A tyrosine on one of the helices of a DUF47 family protein from Ignisphaera aggregans lies within reach of all three heavy-chain loops of the starting binder, an antibody Fv. Around it, this target displays nonpolar patches bordered by acidic side chains. All structures and outcomes here are model predictions, and none comes from an experiment.

Target sequence: MNRTNIVQMLEDTVYKHSRYVERCKIALKRVSQGKKLDKLNEGLSNLAKLSKRLEEILRFISDSLSSKNLSIEEIESIATITFYIYEVSVEEERVIWLKYAKEFSNEQQIEDVNAHLMRLEHLKNVAKEVLDNVEKCSTFLFR

Starting design: VH: EVQLVESGGGLVQPGGSLRLSCAASGFTFRLDAMHWVRQAPGKGLEWVASIFLNIGSTYYADSVKGRFTISADTSKNTAYLQMNSLRAEDTAVYYCARSAFGLYFDYWGQGTLVTVSS VL: DIQMTQSPSSLSASVGDRVTITCRASQSISFFLAWYQQKPGKAPKLLIYSASRLHSGVPSRFSGSRSGTDFTLTISSLQPEDFATYYCQQHRYRSWTFGQGTKVEIK

Predicted starting complex, target first:
């Protein structure tokens, strides 16, 4: 993963994730009207892939912060985007999954939702770790 | 250059309603947030409400929750604050502000005065 | 809720003075702290973000620093246009809490 591209990759992935949050919100409303589930299931699948991708990128960033190969501008950008993931992206996806679970009582679908909610907690924890590590790196950059 | 212009302030009786607007220009609605911050006469700044424009998430201070609604029309580059069940303590200058990613407020409007009085 | 406590609430100073304003967070906010300047009848303006980074166009006499949960705004040599009220704000959490303000007045 190229250092110069990591900030752009993180931002683009967050943006795509936010677009699928919006699409899933729309699709959830249409399910109660007898509309087809395939658009909702497609949206949920993409949402899960993107949140998993966010976790992968953030884990790479967390490792890269310890090497001090990032500029002050890159560190500030990472902190900014990671704040958005921590405070907005995770919670919005959680709400989507909870609404989906409420509409279905199938045991397999509920088990899948619980597994993804756990994965979202891992994403939130990695985001917090990145935010805490950016603080440590900042002791030399913000003196 | 980012510009924010508030409108819709005025005098209203307790229990009344008012709708504020914030017209924005000079930035792309991607991962930006818009905020309302109020300042009562002679007092400090109080955050009121926020909306994340692309994702549509909204957040409210406890003091206004259930009474105020923030919204946006991205086709008009405008954020709104619908204020219902107004009280005397809602009297303030209302500023709109912008942030990238919901962080620090780098651009502010000039404010619009709301007076809630019998 | 996170609380931001500014001190002093007001101060008097002369042109050329070194001015120091402090802000304490009730819990860790990392470096996610901003400083704003507000002149009478005007909207606030961003001075400093991320505890110590100057916003575009802000004079170099302004500086910010952090020690744990204590944050400091310093004006190294006060100018006539710096008489204003200064606010800190945390932007670590979605409540966007402001300090109560510090008024800097002419001595």
């Amino acid at each position: 993963m190229n250092r110069t591209n990591i900030v752009q990759m993180l931002e683009d992935t967050v943006y795509k994730h936010s677009r699928y949050v919006e699409r899933c919100k729309i699709a959830l409303k249409r399910v109660s009207q007898g509309k087809k589930l395939d658009k909702l299931n497609e949206g949920l699948s993409n949402l899960a892939k993107l949140s998993k991708r966010l976790e992968e990128i953030l884990r790479f960033i967390s490792d890269s912060l310890s090497s001090k190969n990032l500029s002050i501008e890159e560190i500030e950008s990472i902190a900014t985007i990671t704040f958005y993931i921590y405070e907005v992206s995770v919670e919005e996806e959680r709400v989507i999954w909870l609404k989906y679970a409420k509409e279905f009582s199938n045991e397999q679908q509920i088990e899948d939702v619980n597994a993804h909610l756990m994965r979202l907690e891992h994403l939130k924890n990695v985001a917090k770790e990145v935010l805490d590590n950016v603080e440590k790196c900042s002791t030399f950059l913000f003196r | 250059e980012v510009q924010l212009v508030e409108s819709g302030g005025g005098l209203v009786q307790p229990g009344g309603s008012l709708r504020l607007s914030c017209a924005a220009s000079g930035f792309t609605f991607r991962l930006d947030a818009m905020h309302w911050v109020r300042q009562a006469p002679g007092k400090g700044l109080e955050w009121v409400a926020s909306i994340f424009l692309n994702i549509g998430s909204t957040y409210y201070a406890d003091s206004v929750k259930g009474r105020f609604t923030i919204s946006a029309d991205t086709s008009k580059n405008t954020a709104y604050l619908q204020m219902n069940s107004l009280r005397a303590e809602d009297t303030a200058v209302y500023y709109c502000a912008r942030s990238a990613f919901g962080l620090y407020f780098d651009y502010w409007g000039q404010g619009t005065l709301v007076t809630v009085s019998s | 809720d996170i609380q931001m406590t500014q001190s002093p609430s007001s101060l008097s100073a002369s042109v050329g003075d070194r001015v120091t304003i402090t802000c304490r967070a009730s819990q860790s906010i990392s470096f996610f702290l901003a400083w704003y300047q507000q002149k009478p009848g005007k909207a606030p303006k961003l001075l400093i973000y991320s505890a110590s980074r100057l916003h575009s166009g802000v004079p170099s006499r302004f500086s910010g620093s952090r020690s744990g949960t204590d944050f400091t705004l310093t004006i190294s040599s006060l100018q006539p246009e710096d008489f204003a009220t200064y606010y800190c704000q945390q932007h670590r959490y979605r409540s966007w809490t402001f300090g109560q303000g510090t008024k800097v007045e002419i001595k």

HC and LC mark residues of the binder's heavy and light chains, each numbered sequentially. Unmarked residues, such as that tyrosine, Tyr84, belong to the target. Each trial is compared with the working design, the best so far, and its swaps are dropped unless stated otherwise.

Does phenylalanine in place of HC Ile55, with isoleucine in place of LC Ser50, hurt or help binding?

Result: It is predicted to hurt. In CDR-H2, HC Ile55 rests against Ser18, Val21, Val88 and Glu92 and makes a backbone hydrogen bond to Lys25. The ring reaches Tyr84 but loses Val21 and Lys25, suggesting a poor fit. LC Ile50, in CDR-L2, gains contact with Glu76, and its share in the outcome is unknown.

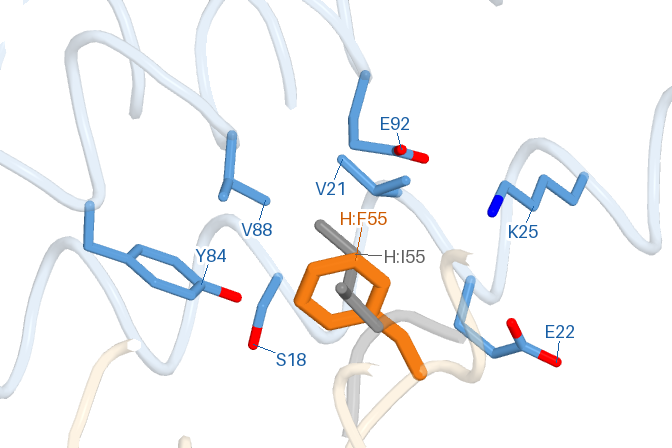
Phenylalanine (orange) in place of HC Ile55 (gray), with target residues including Val21, Lys25 and Tyr84 (blue). Here and below, any dashes link polar atoms that lie close in one sampled model; the description keeps to bonds found in a majority of the models.

Do glycine in place of HC Leu31 and alanine in place of HC Phe101 make a better, worse or equivalent binder?

Result: A far worse binder is predicted, with no reliable placement on the target. HC Leu31 in CDR-H1 covers Val14, Tyr15 and Tyr84, while HC Phe101 in CDR-H3 covers Glu11, Thr80, Ile81 and Tyr84. Shrinking both probably hollows out the nonpolar core of the interface.

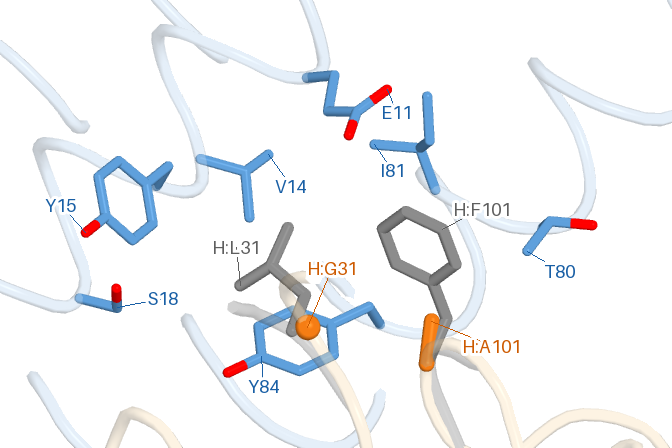
Glycine in place of HC Leu31 and alanine in place of HC Phe101, overlaid on the earlier pose near Tyr15 and Tyr84.

How do asparagine in place of LC Ser52 and tyrosine in place of LC Arg53 change binding?

Result: They sharply erode predicted binding, and the complex becomes uncertain. Both original CDR-L2 residues lie against Phe142, and the arginine forms a salt bridge with Glu76. A rigid ring may not fit where the flexible arginine does, though either swap could be responsible.

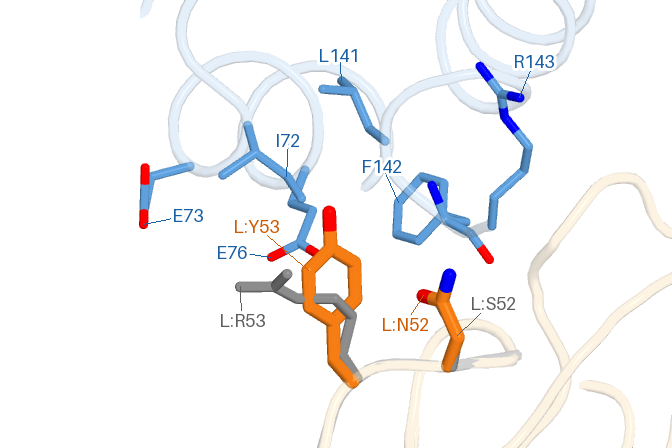
Asparagine in place of LC Ser52 and tyrosine in place of LC Arg53, overlaid on the earlier pose near Glu76 and Phe142.

Does glutamate in place of HC Asn54, with phenylalanine in place of LC Tyr49, raise binding?

Result: It doesn't; predicted binding is about flat. In CDR-H2, the glutamate stays against Tyr15 but loses a hydrogen bond to Ser18 and approaches the like-charged Glu22. In the framework, LC Phe49 makes fuller contact with Glu76. Small gains and losses may cancel.

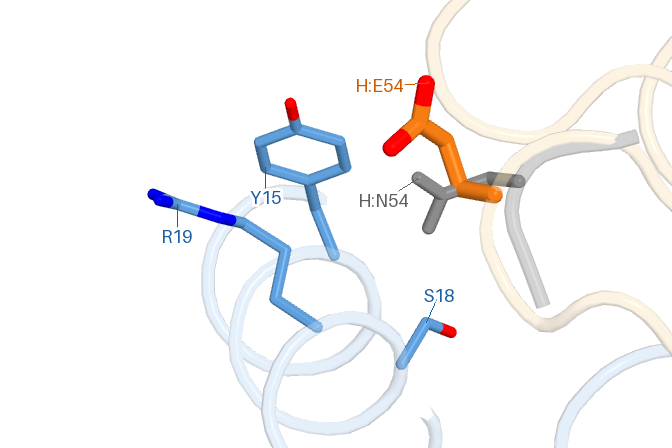
Glutamate in place of HC Asn54, beside Tyr15, Ser18 and Arg19.

Is the variant with threonine in place of HC Ser57 and leucine in place of HC Ala100 worse at binding than the working design?

Result: Yes, it is predicted to be worse. Threonine preserves the CDR-H2 hydrogen bond to Glu92. In CDR-H3, the alanine only grazes Thr80 and the leucine finds no lasting partner. These contacts do not explain the decline.

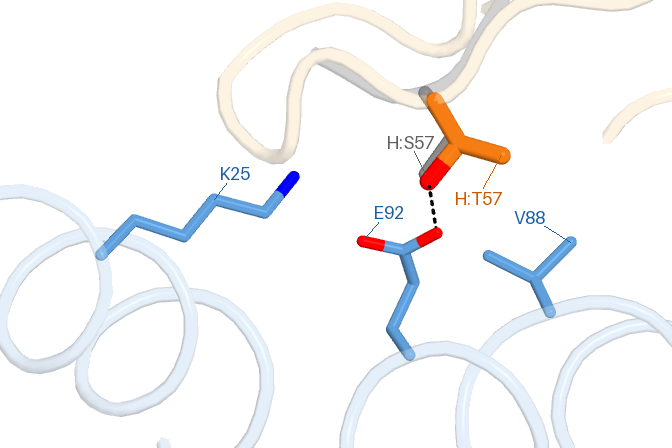
Threonine in place of HC Ser57, beside Lys25, Val88 and Glu92.

True or false: with isoleucine in place of both HC Tyr59 and LC Arg53, the binder no longer binds as well as the working design?

Result: False; it is expected to bind about as well. The HC swap removes only faint CDR-H2 contacts. LC Ile53 loses the salt bridge and Phe142 but still leans on Glu76, which suggests that a positive charge is not indispensable here.

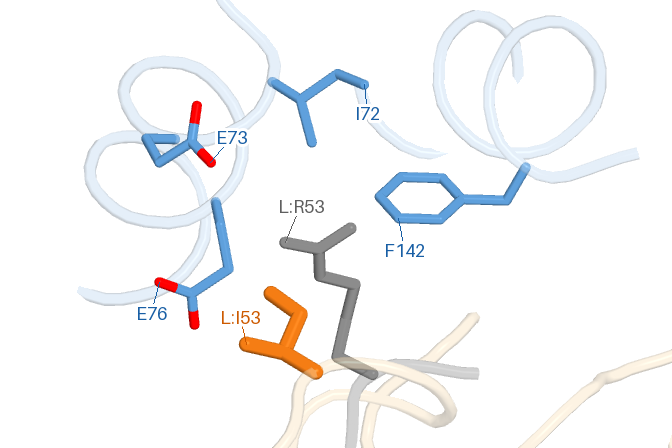
Isoleucine in place of LC Arg53, beside Ile72, Glu76 and Phe142.

Does tyrosine in place of both HC Phe101 and LC Ser30 hurt or help binding?

Result: It helps predicted binding, and both swaps enter the working design. HC Tyr101 keeps the ring's contacts and adds a hydrogen bond to Glu11. In CDR-L1, LC Tyr30 trades a hydrogen bond to Glu135 for one to Asp132 and lies against Leu131. Tyrosine plausibly suits both places because its ring covers nonpolar surface while its hydroxyl reaches a neighboring acid.

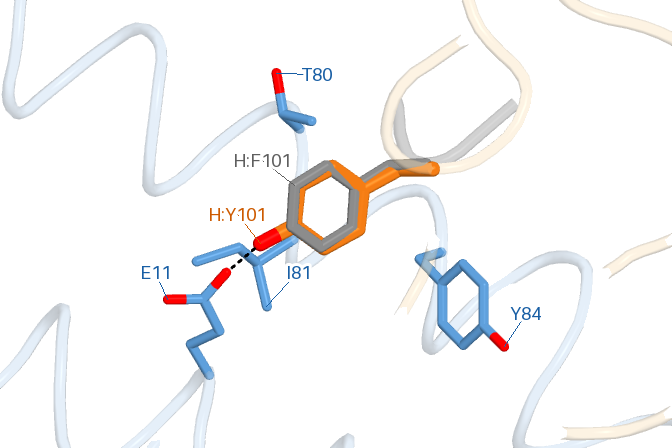
Tyrosine in place of HC Phe101, among Glu11, Thr80, Ile81 and Tyr84.

Does alanine in place of LC Arg53 make a better, worse or equivalent binder?

Result: A far worse binder is predicted, and it cannot be placed with confidence. This lone swap removes the side chain that reaches Glu76 and Phe142. Since isoleucine is tolerated in an earlier pairing, lost bulk may matter more than lost charge.

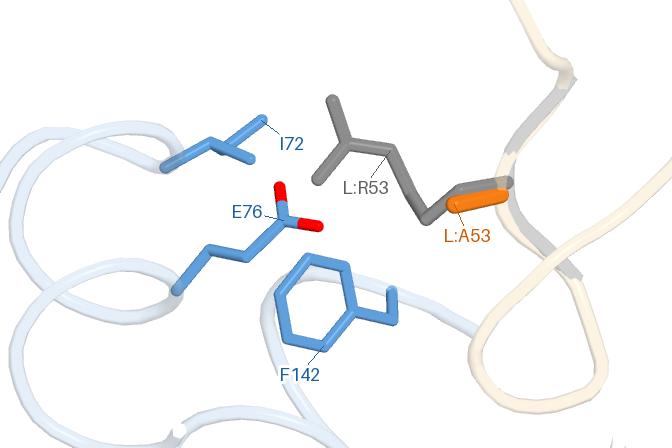
Alanine in place of LC Arg53, overlaid on the earlier pose near Ile72, Glu76 and Phe142.

How do histidine in place of HC Arg30 and methionine in place of HC Tyr101 change binding?

Result: They greatly erode computed binding. In CDR-H1, the arginine pairs with Asp12 and rests on Tyr15, whereas histidine holds neither. Methionine retains Thr80, Ile81 and Tyr84 but loses Glu11. Together the swaps seem to release this acidic edge of the site.

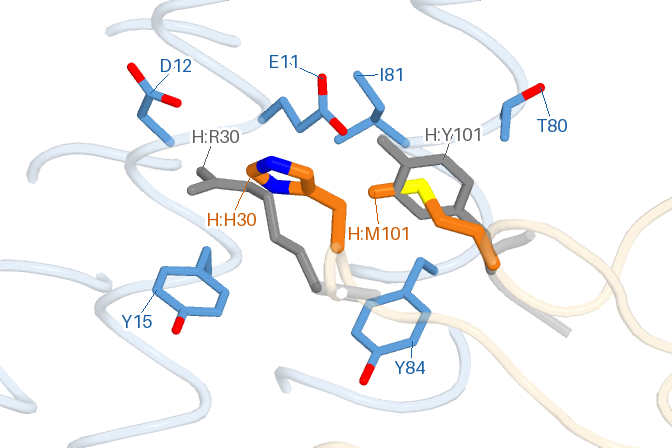
Histidine in place of HC Arg30 and methionine in place of HC Tyr101, near Glu11, Asp12, Tyr15 and Tyr84.

Does phenylalanine in place of HC Ile55, with histidine in place of LC Tyr49, raise binding?

Result: It doesn't; it lowers predicted binding. The histidine turns a packing contact with Glu76 into a hydrogen bond, while phenylalanine again exchanges Val21 and Lys25 for Tyr84. A repeated decline with a different companion swap points toward the phenylalanine, without proving it responsible.

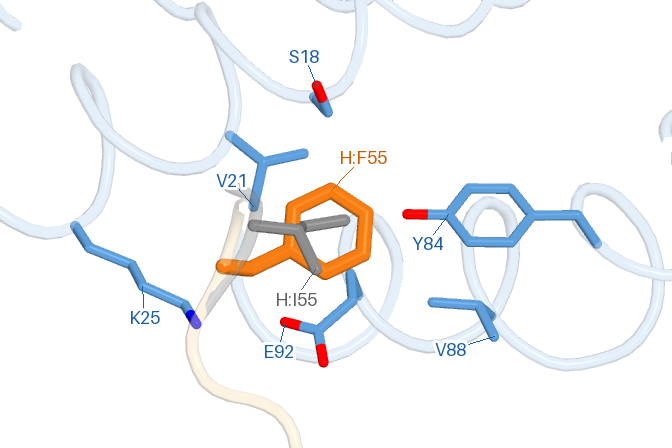
Phenylalanine in place of HC Ile55, near Ser18, Val21, Lys25 and Tyr84.

Is the variant with tryptophan in place of HC Tyr101 and glutamate in place of LC Tyr30 worse at binding than the working design?

Result: Yes, far worse, as modelled. Tryptophan extends to Val14 but gives up the hydrogen bond to Glu11. Glutamate gains a salt bridge with Lys128, yet leaves Leu131 and puts negative charge beside Asp132. Lost hydrogen bonds and repulsion probably outweigh the new contacts.

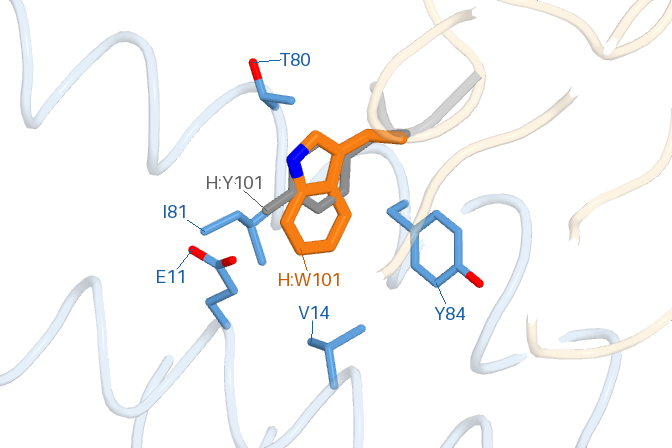
Tryptophan in place of HC Tyr101, among Glu11, Val14, Thr80, Ile81 and Tyr84.

True or false: with glutamine in place of LC His91, the binder no longer binds as well as the working design?

Result: False; it is predicted to bind better, and the swap is kept. Either residue at this CDR-L3 position merely brushes Phe83, so direct contact does not explain the gain. LC Phe32 now settles against Leu131, hinting at an indirect effect on the neighboring loop.

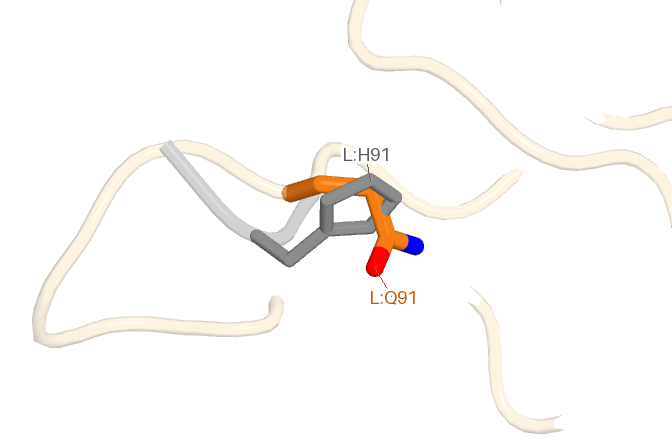
Glutamine in place of LC His91, with no target residue near enough to be drawn.

Does isoleucine in place of HC Leu31, with glycine in place of HC Ser57, hurt or help binding?

Result: It helps computed binding, and both swaps carry forward. Isoleucine covers Val14, Tyr15 and Tyr84 just as leucine does. Glycine gives up the hydrogen bond to Glu92, but HC Tyr59 takes it over, perhaps because removing the serine side chain makes room.

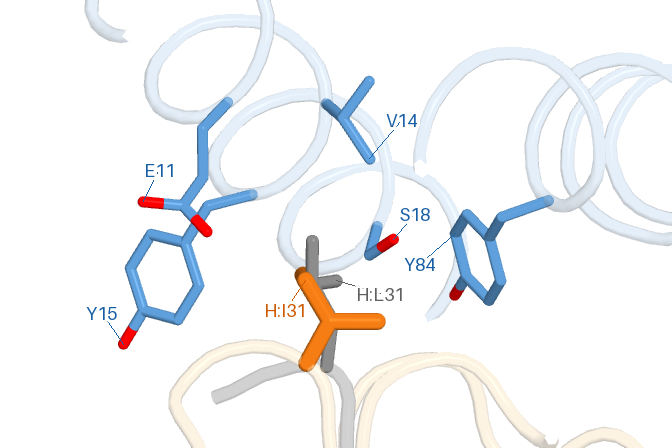
Isoleucine in place of HC Leu31, beside Val14, Tyr15 and Tyr84.

Do leucine in place of HC Ile55 and valine in place of LC Ala51 make a better, worse or equivalent binder?

Result: A far worse binder is expected. Leucine keeps Ser18 and Val21 but loses Val88, Glu92 and the bond to Lys25, so the position of the side chain's branch may matter. Neither CDR-L2 residue holds the target, but LC Phe31 loses Phe142, and the valine could be disturbing it indirectly.

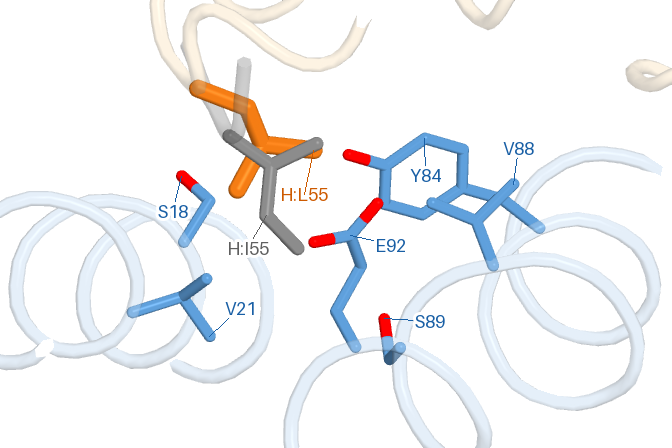
Leucine in place of HC Ile55, near Ser18, Val21, Val88 and Glu92.

How do threonine in place of LC Ser50 and glycine in place of LC Ser52 change binding?

Result: They leave predicted binding roughly as is. Threonine stays at the fringe, skimming Glu76 and Phe142, and glycine drops the contact that LC Ser52 makes with Phe142. These serines appear to contribute little.

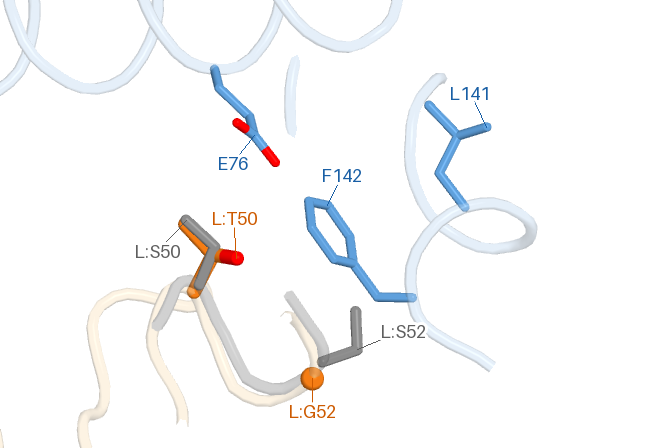
Threonine in place of LC Ser50 and glycine in place of LC Ser52, near Glu76, Leu141 and Phe142.

Does aspartate in place of HC Ile55, with asparagine in place of LC Arg92, raise binding?

Result: It doesn't; modelled binding is about flat. Aspartate retains Ser18, Val21 and the bond to Lys25, but loses Val88 and brings its charge near Glu92. In CDR-L3, asparagine gives up Phe83. New hydrogen bonds from HC Asn54 to Ser18 and Arg19 may compensate.

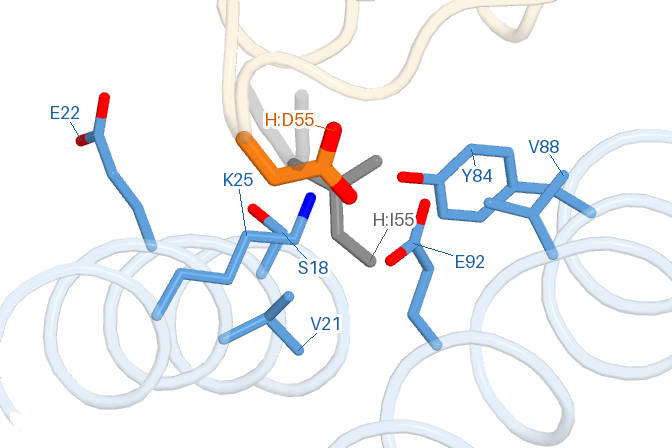
Aspartate in place of HC Ile55, near Ser18, Val21, Lys25 and Glu92.

Is the variant with threonine in place of HC Ile55 and leucine in place of LC Arg92 worse at binding than the working design?

Result: No, it is predicted to be better, and both swaps are kept. Threonine, branched like isoleucine and uncharged, loses Val88 but holds Ser18, Val21, Glu92 and the bond to Lys25. Leucine keeps Phe83 and adds Glu87, while LC Arg94 gains a backbone hydrogen bond to Glu87 and contact with Glu91, though it nears the like-charged Lys124. Either swap could supply the gain.

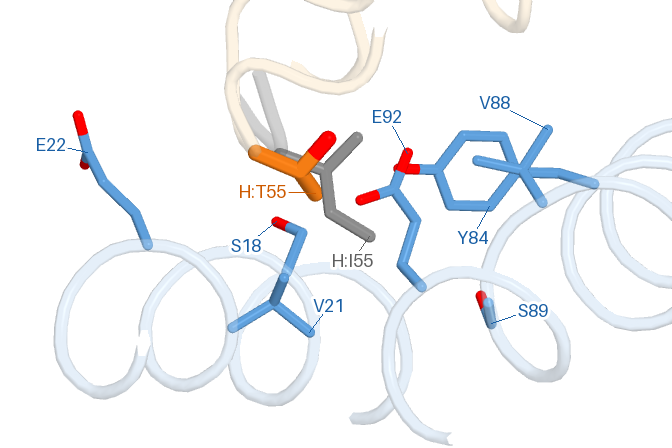
Threonine in place of HC Ile55, near Ser18, Val21, Val88 and Glu92.

This design is the best overall, with a confidently modelled interface and far better predicted binding than the start. It carries HC Ile31, HC Thr55, HC Gly57, HC Tyr101, LC Tyr30, LC Gln91 and LC Leu92.

Final design: VH: EVQLVESGGGLVQPGGSLRLSCAASGFTFRIDAMHWVRQAPGKGLEWVASIFLNTGGTYYADSVKGRFTISADTSKNTAYLQMNSLRAEDTAVYYCARSAYGLYFDYWGQGTLVTVSS VL: DIQMTQSPSSLSASVGDRVTITCRASQSIYFFLAWYQQKPGKAPKLLIYSASRLHSGVPSRFSGSRSGTDFTLTISSLQPEDFATYYCQQQLYRSWTFGQGTKVEIK

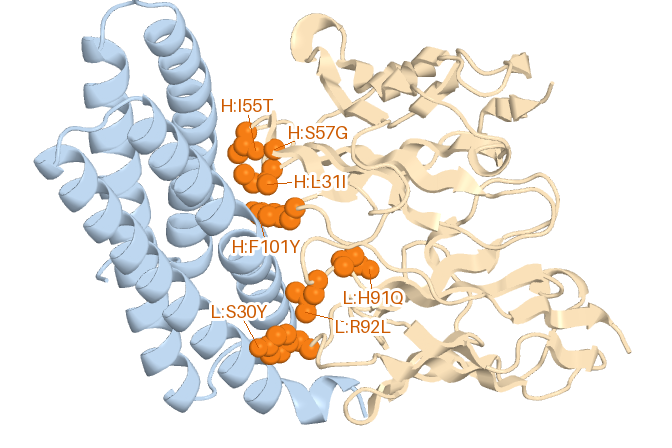
The final complex, with the target pale blue, the binder pale orange and side chains that differ from the start as orange spheres.

The predictions favor a binder that covers the target's nonpolar center and offers polar partners to its acidic borders. Around Tyr84 and Phe83, that means an aliphatic side chain at HC 31 and tyrosine at HC 101, supported by LC Leu92 and the unvaried HC Phe52, HC Leu103 and LC Phe32. At the borders, the favored arrangement sets HC Arg30 against Glu11 and Asp12, LC Tyr30 against Asp132, and a substantial side chain such as arginine at LC 53 against Glu76. A compact residue branched near the backbone, threonine or isoleucine, is favored at HC 55, as is glutamine at LC 91 despite its scant contact.

The predictions argue against stripping side chains from the center, alanine at LC 53, phenylalanine or leucine at HC 55, an acid beside Asp132, and losing the hydrogen bond to Glu11. Only alanine at LC 53 and glutamine at LC 91 are tested alone, so the other preferences are inferences from paired swaps.